# Designing a nanobody against a DUF424 family protein

The target is an archaeal DUF424 family protein: MYVKFHIKGDRTVVAICDKDLIGKTLEDKKQCIEITERFYKGEKKTEKEVAVILQEATNINIIGKKSIALAIKQGVLDKEAVRKIKRIPHAQIYEGN

The starting nanobody, numbered sequentially like the target, is: QVQLQESGGGLVQAGGSLRLSCTYSGQDFVIGAMGWFRQAPGKERETVATIFRAEDITQYADAVKGRFTISRDNAKDTVYLEMNSLKPEDTAVYYCASRRRLSGGGLEYNWGQGTQVTVSS

Structure prediction before any mutation:
């Protein structure tokens, strides 16, 4: 999985995606998601490393079957919060303050 | 359950320096991101600095960039805030906190008691 941290001031967004999605544009009638290298192509992380990141990050933008499955397994994302585009699952995980 | 204890606060002249320490302890816990927060009288608590366990990535409030440094020593279970070029505006109670995500996606914070920093002009 790729993980990229976007840090500006006191805010952080973490982009997490399956490796095979980089460079794809996913579009249907309702939505369009570009999986750009600039936003998504961070460092390769193991499943164990990503599990730690899921516990620490404040805002997470996550896309892909493997990445979403891990977030559900870690208990940080409910299945009901998962959206799909072209059968690819994705979610945003916000701070719940 | 994690317990956090701050130390190193005090009275300092403007332009001076202090180092705050936060020692964390507890049984069978996962330390998430660690941070320093501050609250001045009559103001809301605000983030000062954050250090992520993964990647040792740091984040600072704009008001303290270039003057404050957050660091972690995992061998001592301690997070530090080195504060340089202190200004009267930095006067506040400084809190250490840990944060981790719970089941269901919410965040849990654990807070220290706070340590007073007073910067005189």
């Amino acid at each position: 999985m790729y993980v990229k941290f976007h840090i500006k001031g006191d805010r952080t967004v973490v982009a997490i995606c399956d490796k095979d999605l980089i460079g794809k544009t996913l579009e249907d009638k309702k939505q369009c998601i570009e999986i750009t290298e600039r936003f998504y192509k961070g460092e390769k992380k193991t499943e164990k490393e990503v599990a730690v990141i899921l516990q620490e990050a404040t805002n997470i933008n996550i896309i892909g079957k493997k990445s979403i499955a891990l977030a559900i397994k870690q208990g940080v994302l409910d299945k009901e919060a998962v959206r799909k585009i072209k059968r690819i699952p994705h979610a945003q995980i916000y701070e719940g303050n | 359950q994690v317990q956090l204890q701050e130390s190193g606060g005090g009275l300092v002249q403007a332009g001076g320096s202090l180092r705050l320490s936060c020692t964390y302890s507890g049984q069978d816990f996962v330390i998430g991101a660690m941070g320093w927060f501050r609250q001045a009288p009559g103001k809301e608590r605000e983030t000062v600095a954050t250090i992520f366990r993964a990647e040792d990535i740091t984040q600072y409030a704009d008001a303290v960039k270039g003057r404050f440094t957050i660091s972690r020593d995992n061998a001592k279970d301690t997070v530090y805030l080195e504060m340089n070029s202190l200004k009267p505006e930095d006067t506040a109670v400084y809190y250490c906190a840990s944060r981790r995500r719970l089941s269901g996606g919410g965040l849990e914070y654990n807070w220290g008691q706070g340590t007073q920093v007073t910067v005189s002009s």

All structures here are computed rather than measured, as is every verdict on whether binding improves, declines or holds steady.

## The CDR loops and the target's helix

Problem: In the nanobody, Gly32 grazes target Glu56, Gly104 grazes target Gly75, and Glu55 and Ser103 make no lasting contact. What do p.Gly32Ile, p.Glu55Met, p.Ser103Arg and p.Gly104Phe do together?

Solution: The predicted effect is negative, and the variant has no reliable pose. The added bulk may not fit, but no single replacement can be blamed.

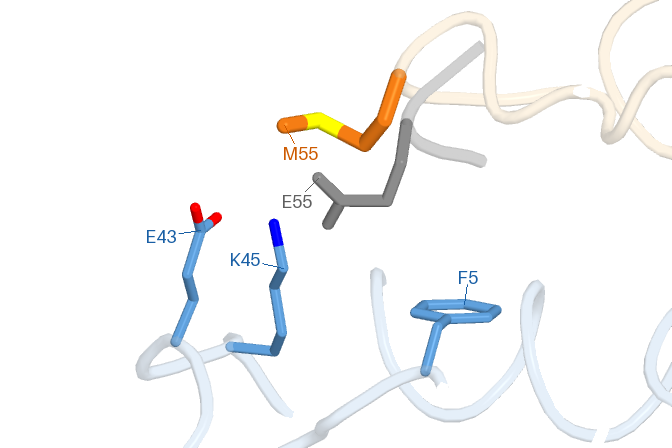
Here p.Glu55Met is laid onto the earlier pose near target Phe5, Glu43 and Lys45, with the old side chain gray, the new one orange and target residues blue. Here and below, any dashes link polar atoms that lie close in one sampled model; the text follows the consensus of the predictions, so the two can differ.

Problem: Binder Arg101 in CDR3 hydrogen-bonds to the target backbone at Leu54, Gln55, Ala57, Thr58 and Tyr94, and rests against Gln55 and Val76. How does p.Arg101Lys fare?

Solution: The predicted effect is neutral, so arginine stays. Lysine keeps the bonds to target Leu54 and Ala57 and lies against Gln55, Glu56 and Glu95. Either long, positive side chain probably suits the backbone carbonyls at this helix end.

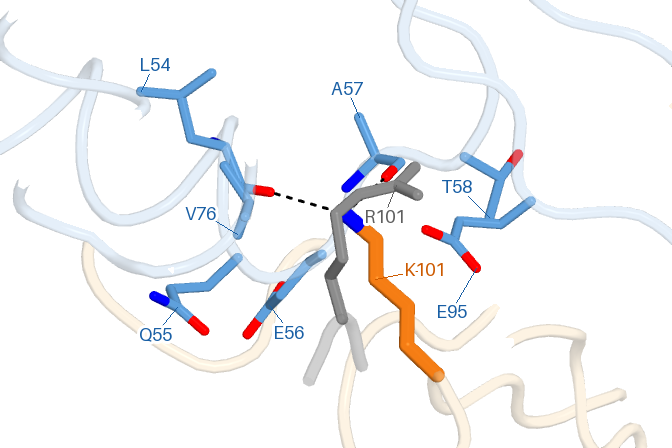
The site of p.Arg101Lys, with target Leu54, Gln55, Ala57 and Thr58.

Problem: Can the aromatic ring of p.Arg101Trp stand in for those same arginine contacts?

Solution: It is predicted to weaken binding, and no dependable pose emerges. Tryptophan is rigid and uncharged, so it probably cannot serve the carbonyls as arginine and lysine do.

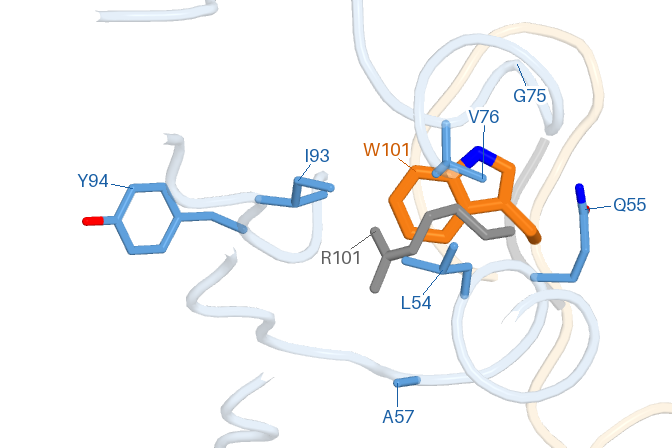
The site of p.Arg101Trp, with target Leu54, Gln55, Ala57 and Tyr94.

Problem: Binder Glu55 in CDR2 has no steady partner. What happens when p.Glu55Asp shortens it?

Solution: The predicted effect is positive, and this variant becomes the current lead. Asp55 forms a salt bridge with target Lys45, perhaps because the shorter side chain holds its charge in a better place.

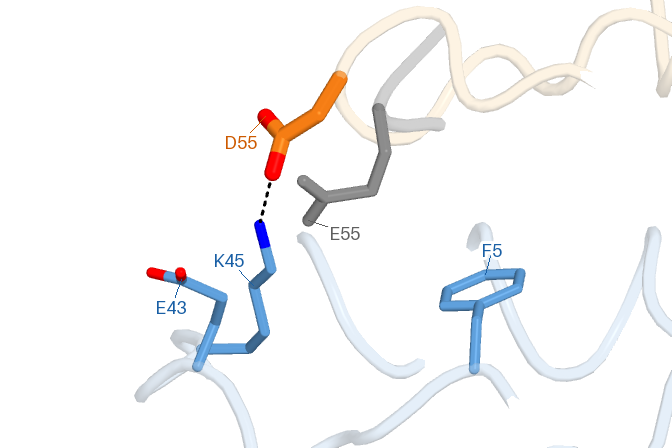
The site of p.Glu55Asp, with target Phe5, Glu43 and Lys45.

## CDR3, CDR2 and the target's C-terminal end

Problem: Binder Gly106 makes no lasting contact. What does p.Gly106Arg do?

Solution: This replacement is predicted to strengthen binding and joins the current lead. Arg106 only brushes target Gly96, so the contacts leave the gain unexplained.

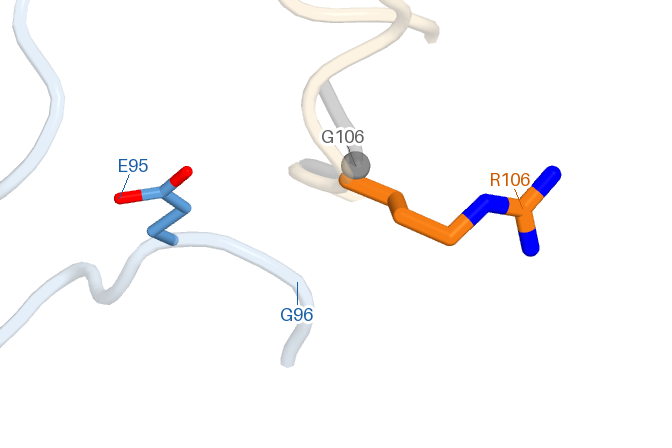
The site of p.Gly106Arg, with target Glu95 and Gly96.

Problem: Binder Leu107 lies against target Thr58 and Glu95. How does p.Leu107Phe fare?

Solution: The predicted effect is strongly negative. The ring adds contact with target Ala57, and binder Gly105 gains a backbone bond to target Gly96, but binder Arg101 loses its bonds to target Gln55 and Thr58. In this setting, the larger side chain may unsettle its neighbors.

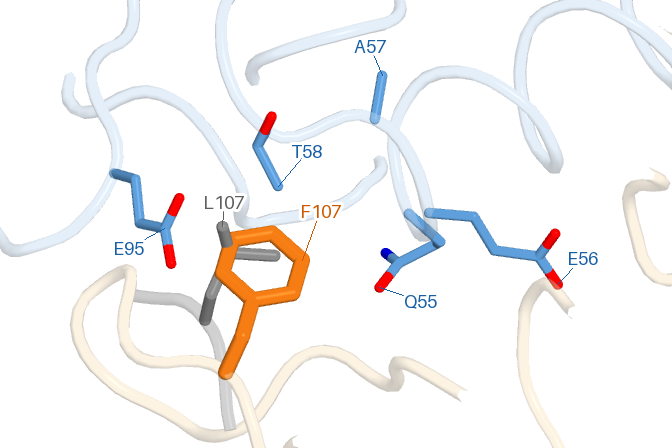
The site of p.Leu107Phe, with target Ala57, Thr58 and Glu95.

Problem: Binder Ala33, Phe52 and Arg53 all meet target Glu56, Phe52 also covers target Phe5 and Thr12, and binder Asp55 pairs with target Lys45, near the like charges of Glu43 and Glu49. What follows from combining p.Ala33Pro, p.Phe52Tyr, p.Arg53Gln and p.Asp55Leu?

Solution: The combination is predicted to weaken binding greatly. The pose shifts, and although all four new residues touch target Glu56, the salt bridge disappears. Tyr52 leaves target Phe5 and Thr12, while binder Gln59 loses target Ile7, Gly9 and Asp10. A poorer hold on these strands is a plausible cause, though the replacements cannot be separated.

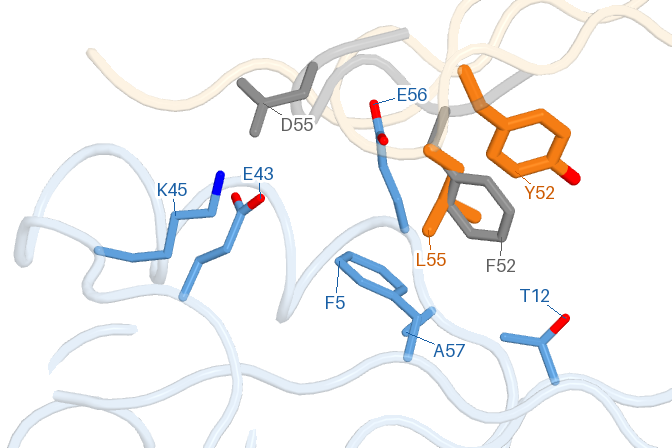
The sites of p.Phe52Tyr and p.Asp55Leu, with target Phe5, Thr12, Lys45 and Glu56.

Problem: What if p.Leu107Asn puts a polar group where binder leucine meets target Thr58 and Glu95?

Solution: A large negative effect is predicted, with no trustworthy pose. Asparagine probably offers too little nonpolar surface to cover the carbon atoms of these residues.

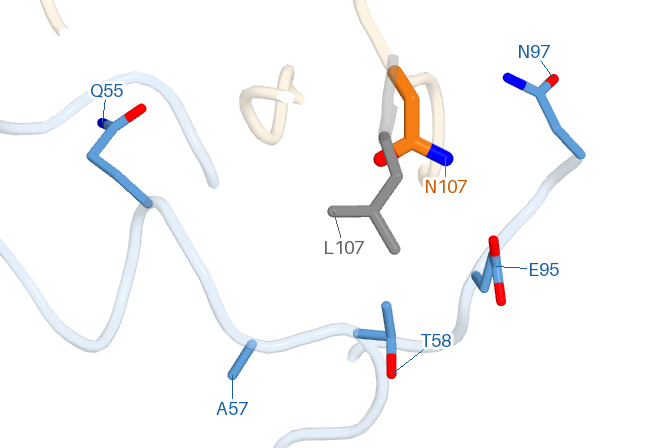
The site of p.Leu107Asn, with target Thr58, Glu95 and Asn97.

Problem: Binder Gly105 lightly touches target Gly75, Val76 and Tyr94. What does p.Gly105Ser do?

Solution: It is predicted to weaken binding sharply. Ser105 makes a backbone bond with target Gly96, and binder Arg53 gains a salt bridge to target Glu56. However, binder Arg101 loses target Ile93 and Tyr94, and binder Gly104 loses its bond to target Gly75. The loop may need glycine's flexibility here.

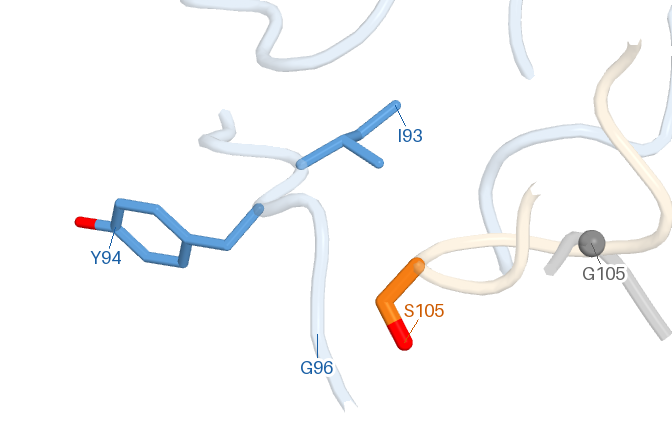
The site of p.Gly105Ser, with the old binder laid onto the new pose beside target Ile93, Tyr94 and Gly96.

Problem: Binder Ala54 touches target Ile53, and binder Gly104 bonds to the backbone of target Gly75. Binder Arg99 bonds to the backbone of target Glu56 and touches Thr58, while binder Leu107 covers target Thr58 and Glu95. How do p.Ala54Ser, p.Arg99Ala, p.Gly104Asn and p.Leu107Phe fare together?

Solution: The predicted effect is positive, and all four enter the current lead. The pose shifts: Phe107 covers target Glu56, Thr58 and Glu95, Ser54 grazes target Val52, and Ala99 and Asn104 have no steady partners. Binder Asp55 loses its salt bridge, but the framework engages, with Phe37 and Arg45 meeting target Asp10 and Thr47 meeting target Ile7.

Phe107 alone was unfavorable, so its setting evidently matters. Trimming Arg99 may make room for the ring, although no variant isolates that idea.

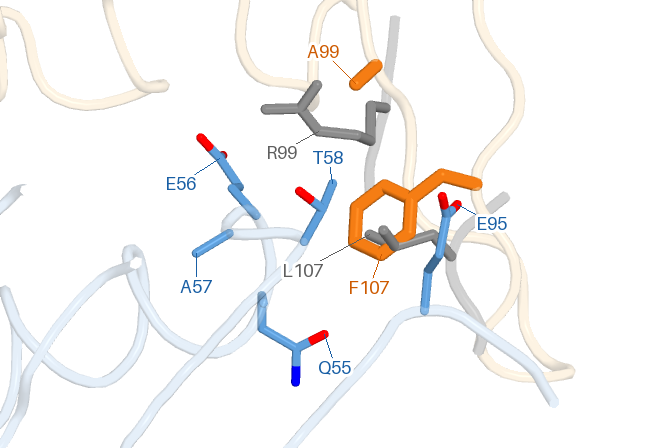
The sites of p.Leu107Phe and p.Arg99Ala, with target Glu56, Thr58 and Glu95.

## The surface around target Glu56

Problem: Binder Ala33 grazes target Glu56, and the backbone of binder Arg53 bonds to it. Binder Ile57 lies on target Phe5, Glu49, Val52 and Ile53, and binder Phe107 on target Glu56, Thr58 and Glu95. What do p.Ala33Pro, p.Arg53Leu, p.Ile57Val and p.Phe107Met do together?

Solution: Their predicted effect is strongly negative, and the pose becomes uncertain. Contacts from all three CDRs are altered at once, so the cause cannot be assigned.

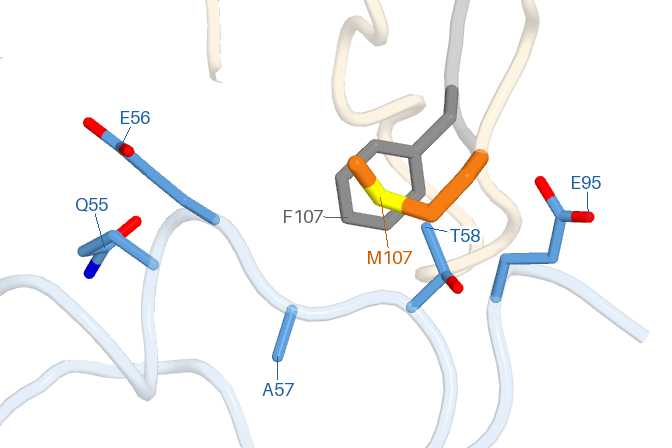
Here p.Phe107Met is laid onto the earlier pose near target Glu56, Thr58 and Glu95.

Problem: Binder Arg53 bonds to target Glu56 through its backbone. Does changing only this side chain, with p.Arg53Ile, matter?

Solution: It is predicted to weaken binding greatly, leaving no reliable pose. The backbone bond alone does not explain this. Branched isoleucine may distort the loop, or the positive charge may be missed beside the glutamate.

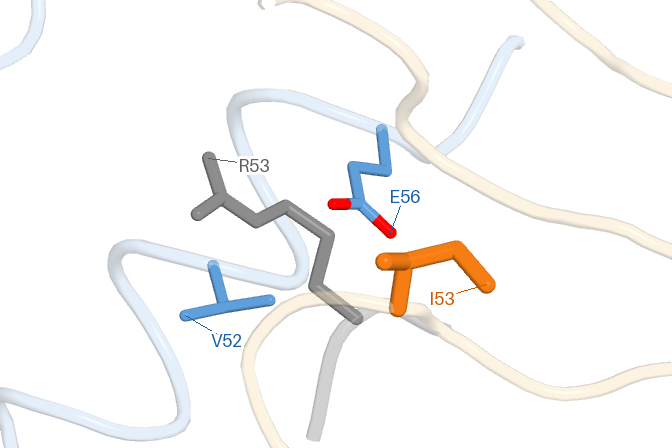
Here p.Arg53Ile is laid onto the earlier pose near target Val52 and Glu56.

Problem: Binder Phe107 covers target Glu56, Thr58 and Glu95. What does the added hydroxyl of p.Phe107Tyr bring?

Solution: The predicted effect is large and negative. Tyr107 bonds to the backbone of target Ala57 but no longer rests on Glu56. Binder Arg101 loses its packing on target Gln55, and binder Gly105 its bond to target Gly96. The new bond may pull CDR3 out of position.

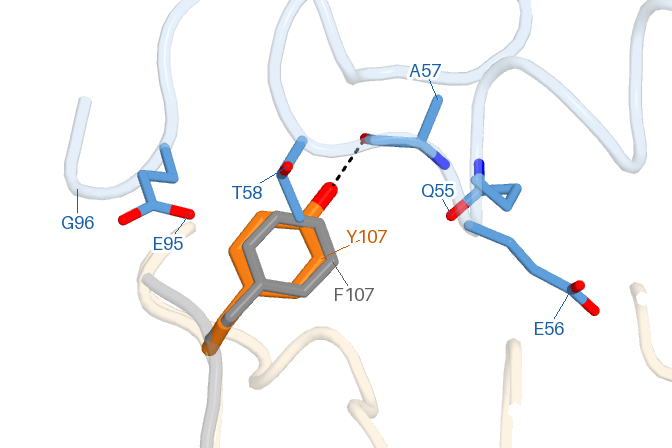
The site of p.Phe107Tyr, with target Glu56, Ala57, Thr58 and Glu95.

## The target's strands and the flanking loop contacts

Problem: Binder Gln59 in CDR2 touches target Phe5. How does p.Gln59Tyr fare?

Solution: It is predicted to strengthen binding, and the current lead takes it on. Tyr59 spreads across target Phe5, Ile7 and Thr12 and hydrogen-bonds to Thr12, while binder Phe52 gains target Val52. A ring with a polar tip seems well matched to a nonpolar patch bordered by threonine.

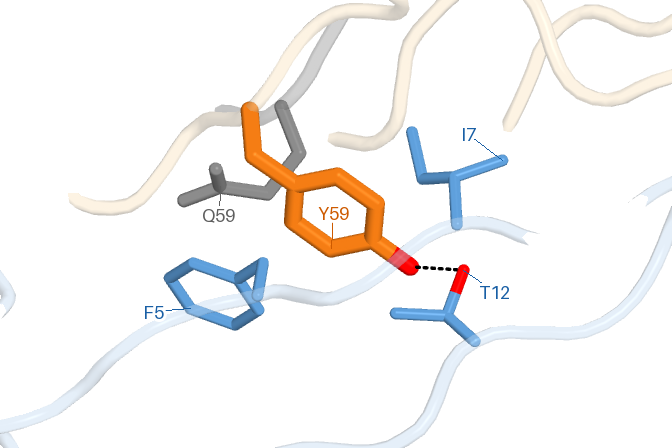
The site of p.Gln59Tyr, with target Phe5, Ile7 and Thr12.

Problem: Binder Tyr109 rests on target Thr58 and Glu95 and hydrogen-bonds to Glu95. Can p.Tyr109Ser do the same job?

Solution: The predicted effect is negative. Ser109 makes no lasting contact, probably because its hydroxyl cannot reach without the ring. Binder Arg101 trades packing on target Gln55 for bonds to the backbone of Leu54 and Gln55.

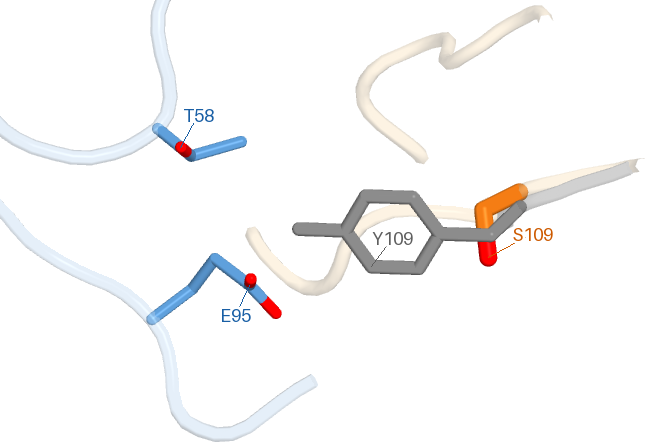
The site of p.Tyr109Ser, with target Thr58 and Glu95.

Problem: Binder Phe107 still covers target Glu56, Thr58 and Glu95. What happens when p.Phe107Leu restores the starting residue?

Solution: The reversal is predicted to weaken binding substantially. Leucine keeps target Thr58 and Glu95 but misses Glu56. Binder Arg101 gains a bond to target Ala57 while slipping off Gln55 and Val76. The shifted pose seems to depend on the ring that the earlier design could not accommodate.

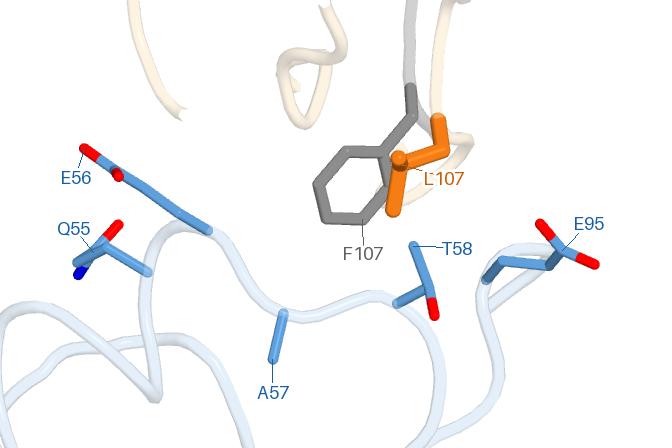
The site of p.Phe107Leu, with target Glu56, Thr58 and Glu95.

Problem: Binder Ile57 sits against the target's helix at Glu49, Val52 and Ile53. What does p.Ile57Thr do?

Solution: A strongly negative effect is predicted. Thr57 has no steady contact, and although binder Ser54 and Asp55 now touch target Val52, binder Ala33 and Tyr59 lose their bonds to target Glu56 and Thr12, respectively. Threonine is probably too small and polar for this largely hydrophobic face.

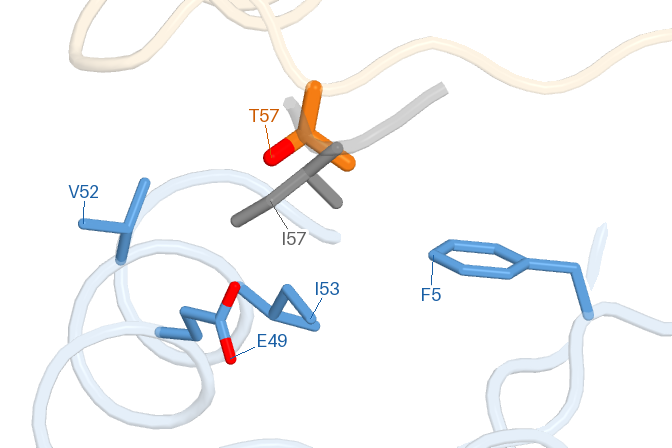
The site of p.Ile57Thr, with target Phe5, Glu49, Val52 and Ile53.

Problem: With binder Tyr59 now present, and Phe107 on target Glu56, Thr58 and Glu95, how does p.Phe107Tyr fare?

Solution: The predicted effect is again negative, though less severe. Tyr107 bonds to the backbone of target Ala57 and leaves Glu56, while binder Arg101 loses its packing on target Gln55. The repeated pattern suggests that this hydrogen bond costs more than it returns.

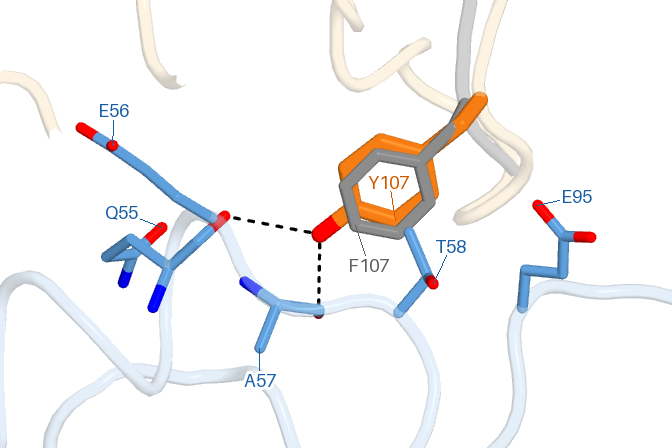
The site of p.Phe107Tyr, with target Gln55, Glu56, Ala57 and Thr58.

## What this target wants from a binder

The best design carries p.Ala54Ser, p.Glu55Asp, p.Gln59Tyr, p.Arg99Ala, p.Gly104Asn, p.Gly106Arg and p.Leu107Phe. It has a confidently modelled interface and is predicted to bind much more strongly than the starting nanobody.

Its sequence is: QVQLQESGGGLVQAGGSLRLSCTYSGQDFVIGAMGWFRQAPGKERETVATIFRSDDITYYADAVKGRFTISRDNAKDTVYLEMNSLKPEDTAVYYCASARRLSNGRFEYNWGQGTQVTVSS

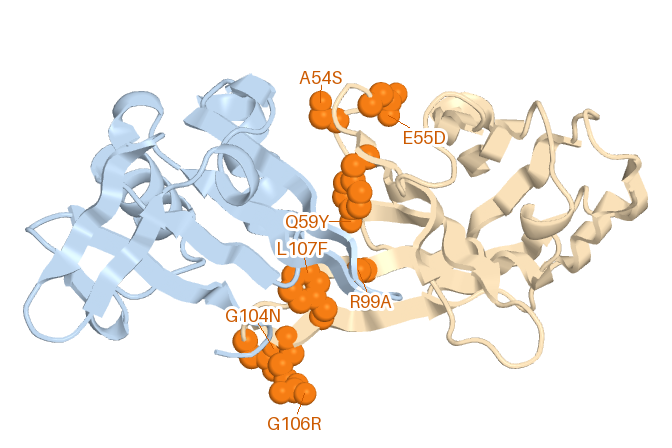
The final complex, with the target pale blue, the binder pale orange and side chains that differ from the start as orange spheres.

The predictions favor nonpolar cover for the target's strand and helix faces. Binder Phe52 and Ile57 supply it around target Val52 and Ile53, and binder Tyr59 covers target Phe5 and Ile7 while bonding to Thr12. In the final pose, framework Phe37, Arg45, Glu46 and Thr47 also hold the target's turn at Gly9 and Asp10.

Around the helix end, the predictions favor binder Arg53, which forms a salt bridge with target Glu56 in the final model, and a long, positive side chain at binder position 101. Target Thr58 and Glu95 are best covered by binder Phe107 and Tyr109, although the preference for phenylalanine appears only alongside the replacements that arrived with it.

In the binder, the predictions argue against isoleucine at 53, threonine at 57, tryptophan at 101, serine at 105 or 109, and asparagine or tyrosine at 107. They also discourage trading established packing for a new hydrogen bond, since several variants gain such a bond and still lose predicted binding strength.